Client: The target is a HotDog ACOT-type domain-containing protein from Methylobacterium: MSQMDLAGGTFVAQRAQGRVVTVSIDAMRFLRPISVGDEVSCYCTLHEEGETSLAVKVEIWVRERSGRNPEKVTEGVLTSVALDDDGKPRSLRGINQS

The starting antibody Fv is: VH: EVQLVESGGGLVQPGGSLRLSCAASGFTDDYGSIHWVRQAPGKGLEWVGLIYLLVGYPIYDPKFQDRATISADNSKNTAYLQMNSLRAEDTAVYYCARITSFGPEYWGQGTLVTVSS VL: DIQMTQSPSSLSASVGDRVTITCRASRDIDGFLNWYQQKPGKAPKVLIYYADTLYEGVPSRFSGSGSGTDYTLTISSLQPEDFATYYCLQHYKKPRTFGQGTKVEIK

Co-folded model of the target and the binder:
Amino acid sequence: MSQMDLAGGTFVAQRAQGRVVTVSIDAMRFLRPISVGDEVSCYCTLHEEGETSLAVKVEIWVRERSGRNPEKVTEGVLTSVALDDDGKPRSLRGINQS
Amino acid sequence: EVQLVESGGGLVQPGGSLRLSCAASGFTDDYGSIHWVRQAPGKGLEWVGLIYLLVGYPIYDPKFQDRATISADNSKNTAYLQMNSLRAEDTAVYYCARITSFGPEYWGQGTLVTVSS
Amino acid sequence: DIQMTQSPSSLSASVGDRVTITCRASRDIDGFLNWYQQKPGKAPKVLIYYADTLYEGVPSRFSGSGSGTDYTLTISSLQPEDFATYYCLQHYKKPRTFGQGTKVEIK
């Protein structure tokens, strides 16, 4: 879960051009456990953009130390809210020109 | 033990207002959302909106947005639905549901609102 | 808004029957679909989330399938406790929208 929050949070922060906070992670599916030493890859795609919120589909893939092909182990939707400097919700549309 | 209990239903005249409460207990954090869903007698389910609890940020179905307000008081573990300018078609059982980030989806038993002159 | 259309609106069936309910979305919802069961006077209860994932504690006679715009709930062998109304819900985009429901009645 911390991997999804970090990966999704980085993706969202870049798109929001500012401070965000994760408010929800839902539509979770846990397909396989992650073991210590596995190589972990996170894939983020934009799912839904609202006025102040951004939802990102996050997939977690791992490759075992044995070098086998990577497998998807977890997926979910991470929702974040953009914040201003005072920690209050702000519009995402302020990052677009015009 | 996780519970959601709606309250505040009853008889309201057309043009009036309702303020429903959704009291939550047994939850350990403010992560996730509370949703409001209603069901008119003999009809299907209709999503009204949600609130993300951590920052108190609501999202509405546009058809309710000009007369509905969803809010939360995390210190009381309670979410609220305020609706104004009520009409007969707003007669329904109103449910709240909590969708947690890592766990199951919880529903209250619902509270009936009757809008009648 | 994404419209969800369920078929049939109602059906009559006997214990032991295989029951199939379909849900069509007005656009691709990428499997972001839940199925709910509701009995009279009770809140809905989630059966299946993410199109095909059975919720914990739900009997294995329930299954979900589909992709894109077309989704199916199947009850392989109907039991007396399965007589209820069933709803699909898309949660791909807000507002979340339910299908109109399918009432499953005893024959």

Where do they meet?

Consultant: Mainly along the target's strand from Val21 to Phe30, and at nearby residues including His47, Glu48, Lys57, Val77 and Val81. Numbering is sequential along each chain. All structures and binding effects here come from prediction, with no laboratory measurement behind them. Each mutant is compared with the parent sequence, the best design up to that point.

Client: What does heavy-chain p.Gly32Ile / light-chain p.Tyr49Phe do?

Consultant: Predicted binding is essentially unchanged, so the parent sequence stays. Heavy-chain residue 32, in CDR-H1, loses its backbone hydrogen bond with target Val23. Light-chain framework residue 49, now without a hydroxyl, loses its bond to the target's Met28 backbone. Neither bond seems essential.

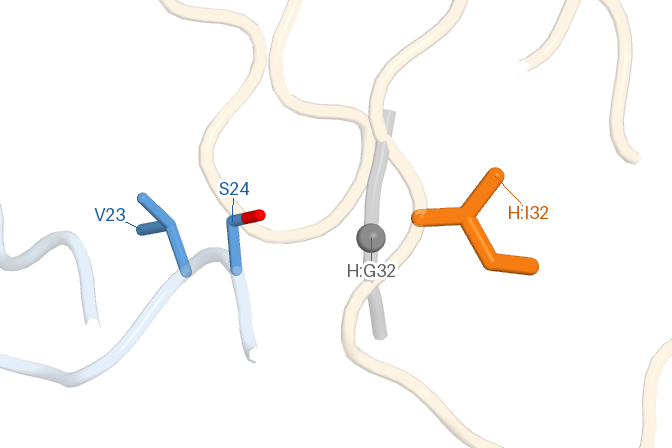
Heavy-chain p.Gly32Ile beside target Val23 and Ser24, with the old side chain gray, the new one orange and the target's residues blue. Dashes in these pictures mark polar contacts in a single prediction; a bond that most other predictions lack is treated as absent in the text.

Client: And heavy-chain p.Tyr31His / p.Val55Phe with light-chain p.Lys93Arg?

Consultant: Predicted affinity falls, and the complex cannot be modelled reliably. In the parent sequence, heavy-chain Val55 of CDR-H2 nestles against target Val23 and Val81, where a phenyl ring may be too bulky. The other edits could also contribute.

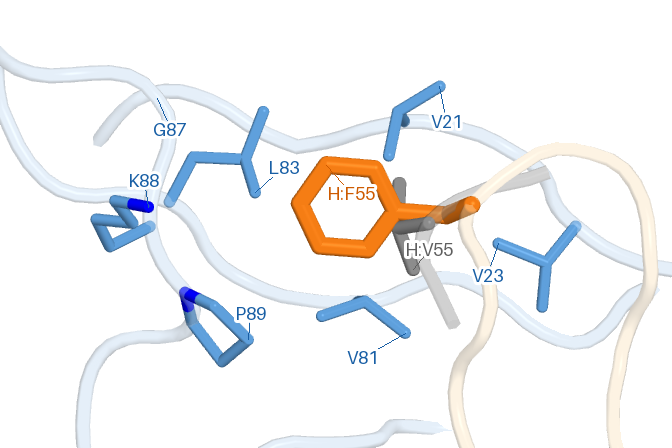
Heavy-chain p.Val55Phe among target Val21, Val23, Val81 and Pro89.

Client: What about heavy-chain p.Phe102Leu with light-chain p.Tyr50Phe / p.Tyr92Gly?

Consultant: Predicted binding is reduced. Heavy-chain residue 102, in CDR-H3, shifts from target Met1 and Ile25 to Met28. Light-chain residue 50 keeps target Ala27 but loses Arg29 and Glu75, while glycine at light-chain 92 gives up the packing and backbone bond with target His47. The salt bridge from light-chain Asp30 to target Lys57 also goes, so no single cause stands out.

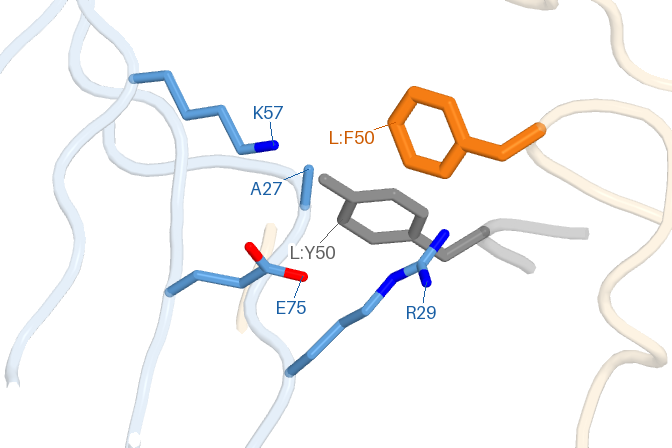
Light-chain p.Tyr50Phe with target Ala27, Arg29, Lys57 and Glu75.

Client: How does heavy-chain p.Tyr31Ile / p.Ser101Ile fare?

Consultant: Predicted affinity holds about level. Both positions only graze the target's strand, before and after. Heavy-chain Tyr57 gains a hydrogen bond to target Thr52 while heavy-chain Phe102 leaves target Ile25, changes that may offset each other.

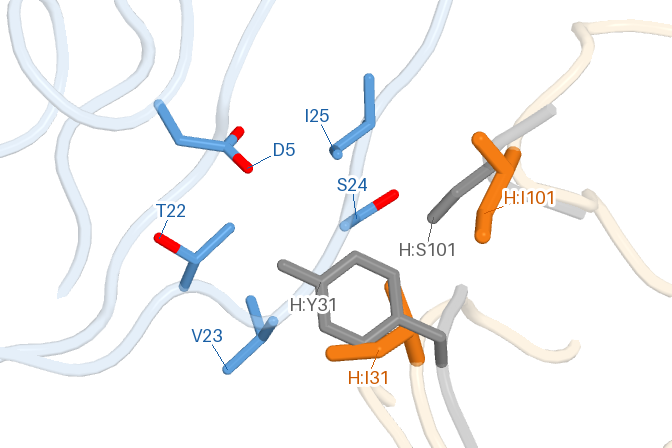
Heavy-chain p.Tyr31Ile / p.Ser101Ile along target Thr22 to Ile25.

Client: And heavy-chain p.Tyr31Phe / p.Gly32Asp with light-chain p.Tyr92Trp?

Consultant: Predicted binding is much the same. Heavy-chain Phe31 settles against target Thr22 and Val23, but its neighbour Asp32 loses the backbone bond to Val23. In CDR-L3, tryptophan retains the tyrosine's packing and backbone bond with target His47, suggesting that another large aromatic fits there.

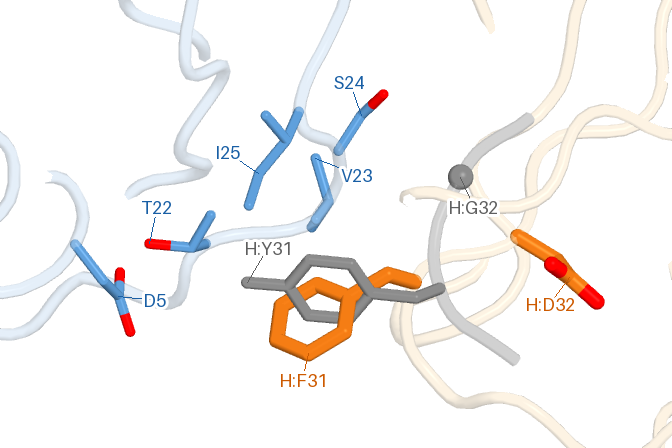
Heavy-chain p.Tyr31Phe / p.Gly32Asp near target Thr22, Val23 and Ser24.

Client: What happens with heavy-chain p.Tyr52Asn / p.Thr100Met?

Consultant: Predicted affinity falls sharply, and no dependable binding arrangement emerges. Heavy-chain Tyr52 of CDR-H2 normally covers target Val23, Ser24 and Thr79, a surface that a short, polar asparagine probably cannot span. Heavy-chain Thr100 only brushes target Ile25, though methionine there could add trouble of its own.

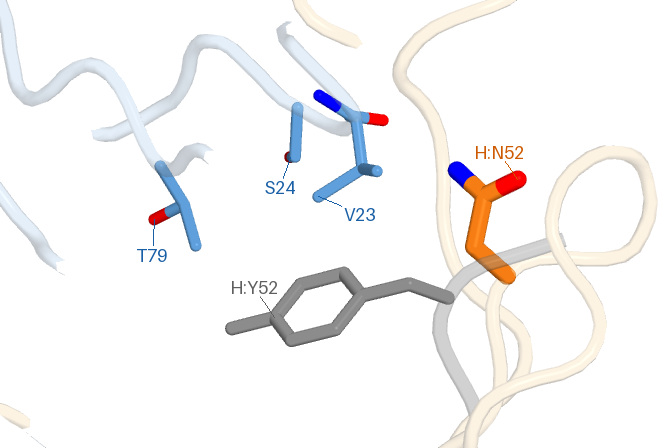
Heavy-chain p.Tyr52Asn laid onto the parent sequence's pose, with target Val23, Ser24 and Thr79.

Client: And heavy-chain p.Val55Pro / light-chain p.Lys93Leu?

Consultant: Predicted binding is greatly reduced, with the antibody's placement left uncertain. Proline may distort the loop that meets target Val23 and Val81. Leucine removes a positive charge beside target Glu48, at a residue that also bonds to the target's His47 backbone. Either could be responsible.

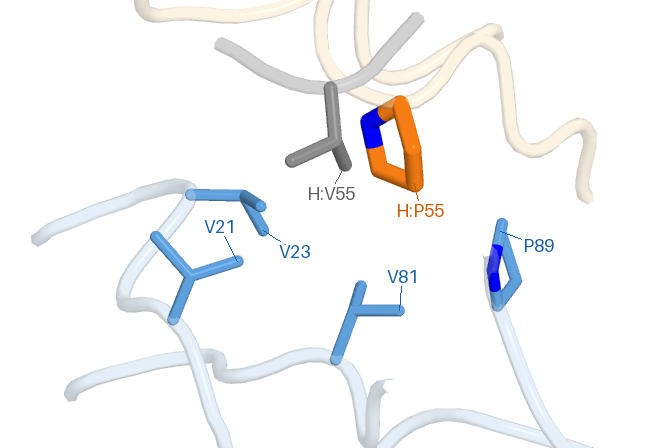
Heavy-chain p.Val55Pro with target Val21, Val23, Val81 and Pro89.

Client: What does heavy-chain p.Ile99Asn / light-chain p.Thr53Ser do?

Consultant: Predicted affinity rises, and this mutant becomes the parent sequence. In CDR-H3, isoleucine merely skims target Asp26, whereas asparagine hydrogen-bonds to the target's Ile25 backbone. Heavy-chain Ser101 gains a backbone bond with target Met28, and light-chain Tyr50 now leans on that methionine, although heavy-chain Phe102 leaves target Met1 and Ile25. Light-chain residue 53 stays marginal to target Arg29. An amide suited to the strand's backbone is the likelier explanation, but it is not tested alone.

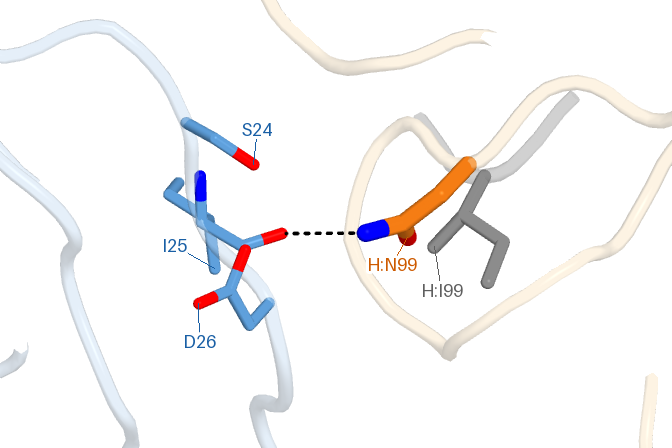
Heavy-chain p.Ile99Asn beside target Ser24, Ile25 and Asp26.

Client: How about light-chain p.Ser53Asn / p.Tyr92Leu?

Consultant: Predicted affinity is lower. Light-chain Leu92 keeps the packing and backbone bond with target His47, and Asn53 grazes target Arg29 just as serine does. The contacts do not explain the drop.

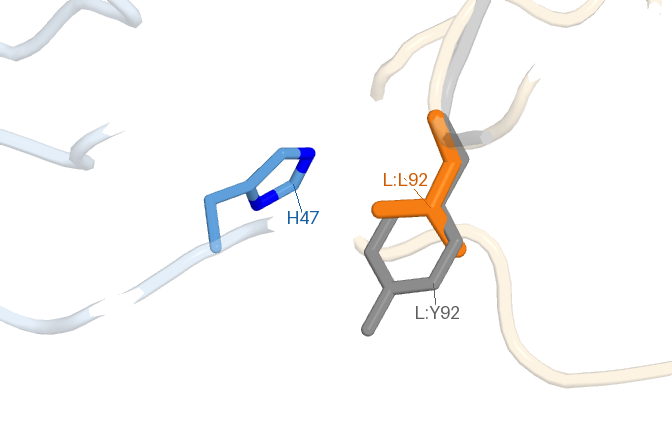
Light-chain p.Tyr92Leu against target His47.

Client: And heavy-chain p.Tyr52Asn / light-chain p.Arg96Lys?

Consultant: Predicted affinity falls steeply, without a trustworthy model of the complex. Light-chain Arg96 has only glancing contact with target Asp26 and Glu48, and lysine preserves its charge. Heavy-chain Asn52 has now failed with different partners, which points to the missing ring over target Val23, Ser24 and Thr79.

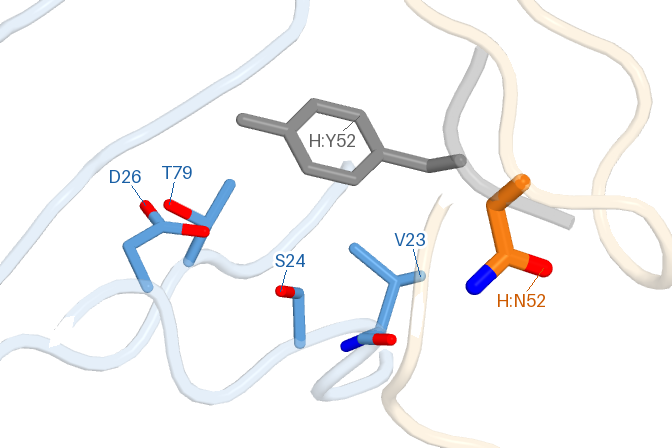
Heavy-chain p.Tyr52Asn superimposed on the parent sequence's pose, with target Val23, Ser24, Asp26 and Thr79.

Client: What about heavy-chain p.Tyr31Phe / p.Gly32Pro / p.Tyr57Ile?

Consultant: Predicted binding is strongly reduced. Heavy-chain Phe31 covers target Thr22 to Ile25, as the tyrosine now does. Proline has no backbone NH, and the bond with target Val23 disappears, but isoleucine and aspartate lose it too at no evident cost. Perhaps more telling, CDR-H2 loosens: Ile57 loses target Thr52, Leu54 loses target Val23, and Val55 loses target Val81 and Pro89.

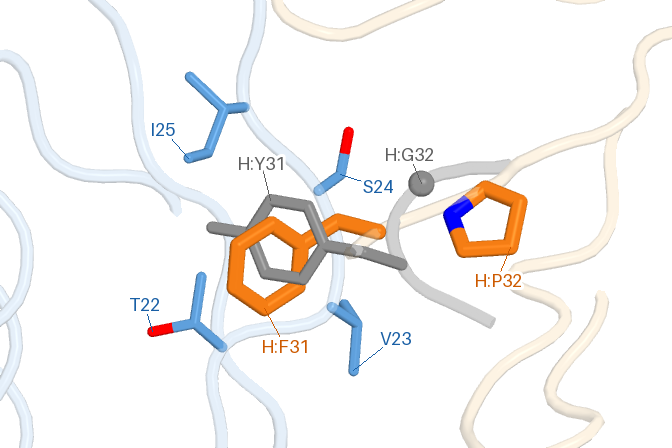
Heavy-chain p.Tyr31Phe / p.Gly32Pro along target Thr22 to Ile25.

Client: And heavy-chain p.Tyr57Leu / p.Phe102Tyr?

Consultant: Predicted affinity falls. Heavy-chain Leu57 reaches target Val81 but not Thr52 or Pro89, probably for want of a broad ring. Heavy-chain residue 102 moves from target Met28 to Met1, and heavy-chain Ser101 and light-chain Tyr50 also lose their hold on Met28.

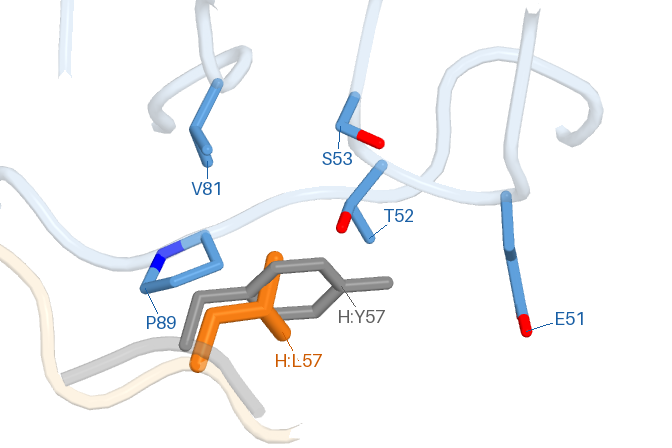
Heavy-chain p.Tyr57Leu with target Thr52, Val81 and Pro89.

Client: What does heavy-chain p.Tyr31Phe / light-chain p.Lys93Arg give?

Consultant: Predicted binding is improved, and both edits pass into the parent sequence. Heavy-chain Phe31 still lies along target Thr22 to Ile25. Light-chain Arg93 still bonds to the target's His47 backbone and rests against Glu48. A more hydrophobic ring or arginine's broader charged group might help, but the contacts reveal no cause. Both edits appear in earlier losing mutants, where their companions may have done the harm.

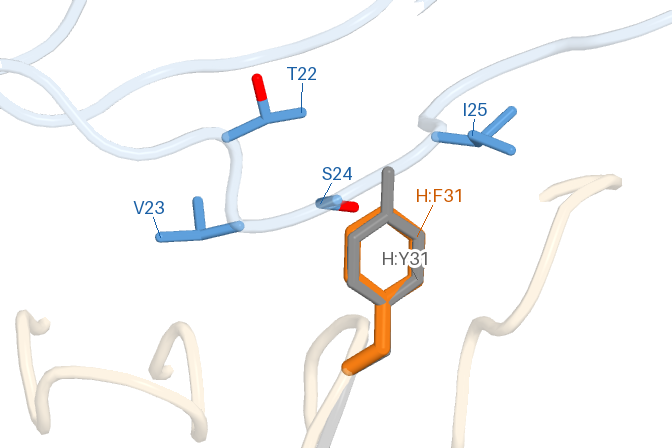
Heavy-chain p.Tyr31Phe beside target Thr22, Val23, Ser24 and Ile25.

Client: And heavy-chain p.Tyr52Gln / p.Phe102Ile?

Consultant: This mutant's predicted affinity is lower. Heavy-chain Gln52 keeps target Val23 and hydrogen-bonds to Ser24, but loses Thr79, while heavy-chain Asn99 loses its own bond to target Ser24. Heavy-chain Ile102 hardly reaches target Met28. A new polar contact seems a poor trade for aromatic packing here.

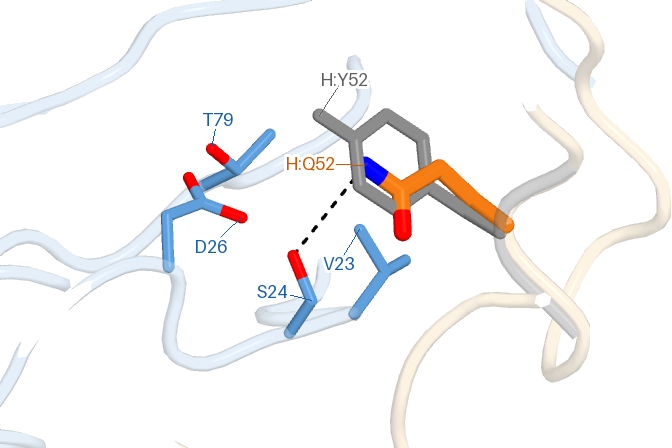
Heavy-chain p.Tyr52Gln with target Val23, Ser24, Asp26 and Thr79.

Client: How does heavy-chain p.Phe31His / p.Tyr57Phe compare?

Consultant: Predicted binding is reduced. Heavy-chain Phe57 retains the tyrosine's contacts with target Thr52, Val81 and Pro89, but heavy-chain His31 holds only target Val23. Heavy-chain Asn99 also loses its bonds to target Ser24 and the Ile25 backbone, which may be the costlier change.

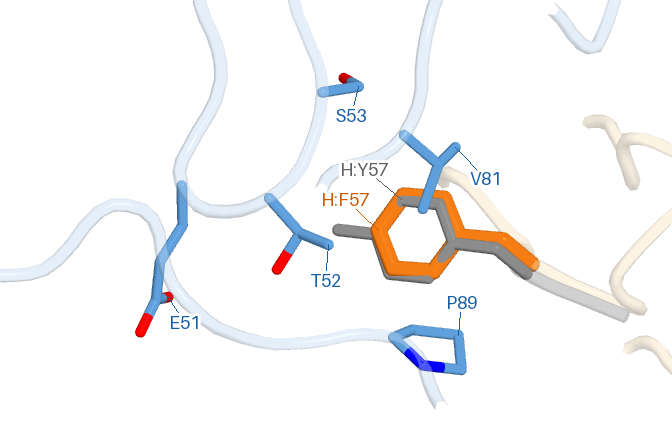
Heavy-chain p.Tyr57Phe near target Thr52, Val81 and Pro89.

Client: And light-chain p.Phe32Leu / p.Tyr49Ser / p.His91Leu?

Consultant: Predicted affinity is higher, making this the new parent sequence. In CDR-L1, Leu32 keeps target Val77 but gives up Ala27, His47 and Lys57. Light-chain Ser49 has no lasting contact, and Leu91 only skirts target Ala27.

The gains lie elsewhere. Heavy-chain Gly103 forms a backbone bond with target Asp26, light-chain Arg96 makes a salt bridge to that aspartate, and light-chain Tyr50 gains a backbone bond to target Arg29, although heavy-chain Asn99 loses target Ser24. Together, the trimmed side chains may let the strand settle closer.

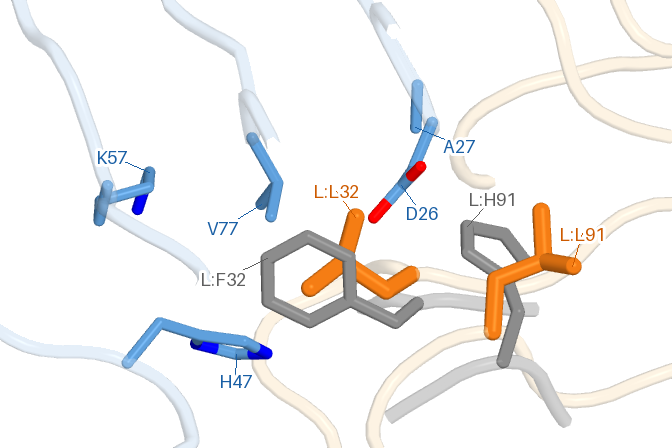
Light-chain p.Phe32Leu / p.His91Leu with target Asp26, Ala27, His47, Lys57 and Val77.

Client: What about heavy-chain p.Phe31Ser / p.Ser101Gly?

Consultant: Predicted binding is about unchanged, and the parent sequence stands. Heavy-chain Ser31 gives up the packing along target Thr22 to Ile25, so the ring appears dispensable here. Heavy-chain Gly101 keeps the bond with target Met28, which needs only backbone atoms.

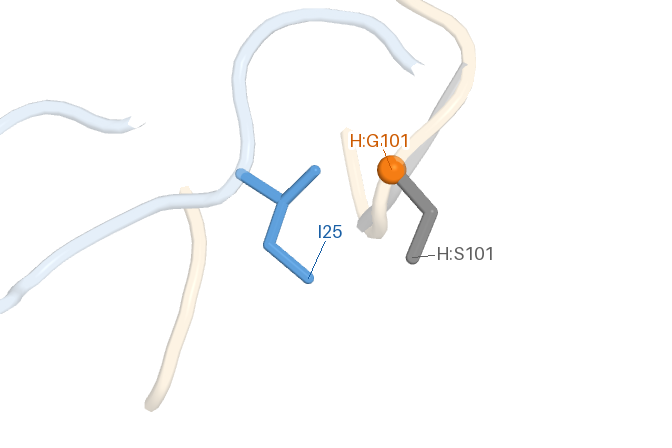
Heavy-chain p.Ser101Gly near target Ile25.

Client: And heavy-chain p.Phe31Lys / p.Ile34Thr?

Consultant: Predicted affinity barely moves, so neither edit is kept. Heavy-chain Lys31 only brushes target Asp5, Thr22 and Val23, and residue 34 stays off the interface. Heavy-chain Asn99 switches its bond from the target's Ile25 backbone to that of Asp26, and heavy-chain Phe102 leaves target Met28 and Phe30, with little net effect.

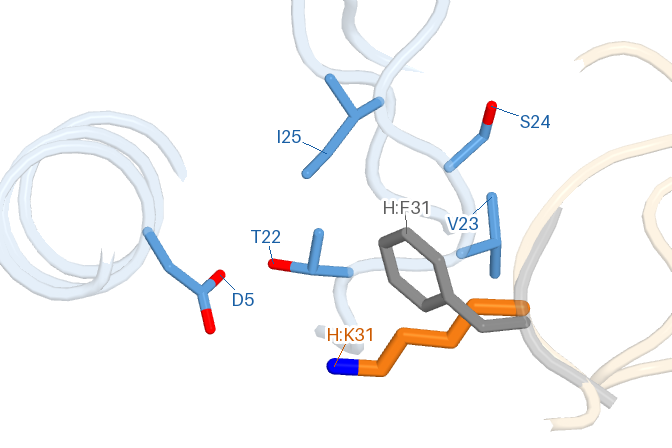
Heavy-chain p.Phe31Lys beside target Asp5, Thr22 and Val23.

Client: Which design is best overall?

Consultant: The one carrying heavy-chain p.Tyr31Phe / p.Ile99Asn and light-chain p.Phe32Leu / p.Tyr49Ser / p.Thr53Ser / p.His91Leu / p.Lys93Arg. Its predicted affinity is far higher than the starting antibody's, and its interface is modelled with confidence.

Its sequence is: VH: EVQLVESGGGLVQPGGSLRLSCAASGFTDDFGSIHWVRQAPGKGLEWVGLIYLLVGYPIYDPKFQDRATISADNSKNTAYLQMNSLRAEDTAVYYCARNTSFGPEYWGQGTLVTVSS VL: DIQMTQSPSSLSASVGDRVTITCRASRDIDGLLNWYQQKPGKAPKVLISYADSLYEGVPSRFSGSGSGTDYTLTISSLQPEDFATYYCLQLYRKPRTFGQGTKVEIK

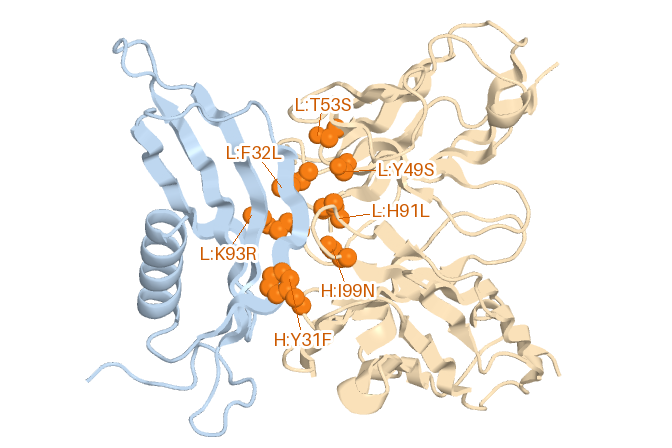
The final complex, with the target pale blue, the binder pale orange and side chains that differ from the start shown as orange spheres.

Client: So what does this target want from a binder?

Consultant: The predictions favor hydrophobic cover over target Val23, Thr79, Val81 and Pro89, supplied by heavy-chain Tyr52, Leu54, Val55 and Tyr57. Along target Ile25 to Arg29, they favor hydrogen bonds to the backbone, from an amide at heavy-chain 99 and the main chain at heavy-chain 101 and 103, with heavy-chain Phe102 and light-chain Tyr50 alongside. Smaller residues at light-chain 32, 49 and 91 help as a group.

Around that core, the preferred design pairs charges: light-chain Asp30 with target Lys57, Asp52 with target Arg29, Lys94 with target Glu48 and Arg96 with target Asp26. A large aromatic at light-chain 92 and arginine at 93 suit target His47 and Glu48.

Heavy-chain 31 accepts varied side chains, though both histidine mutants do worse. The predictions argue most against asparagine at heavy-chain 52, and also against proline at heavy-chain 32 or 55 and replacing heavy-chain Val55, Tyr57 or Phe102. Since every mutant combines edits, these single-position preferences remain inferences.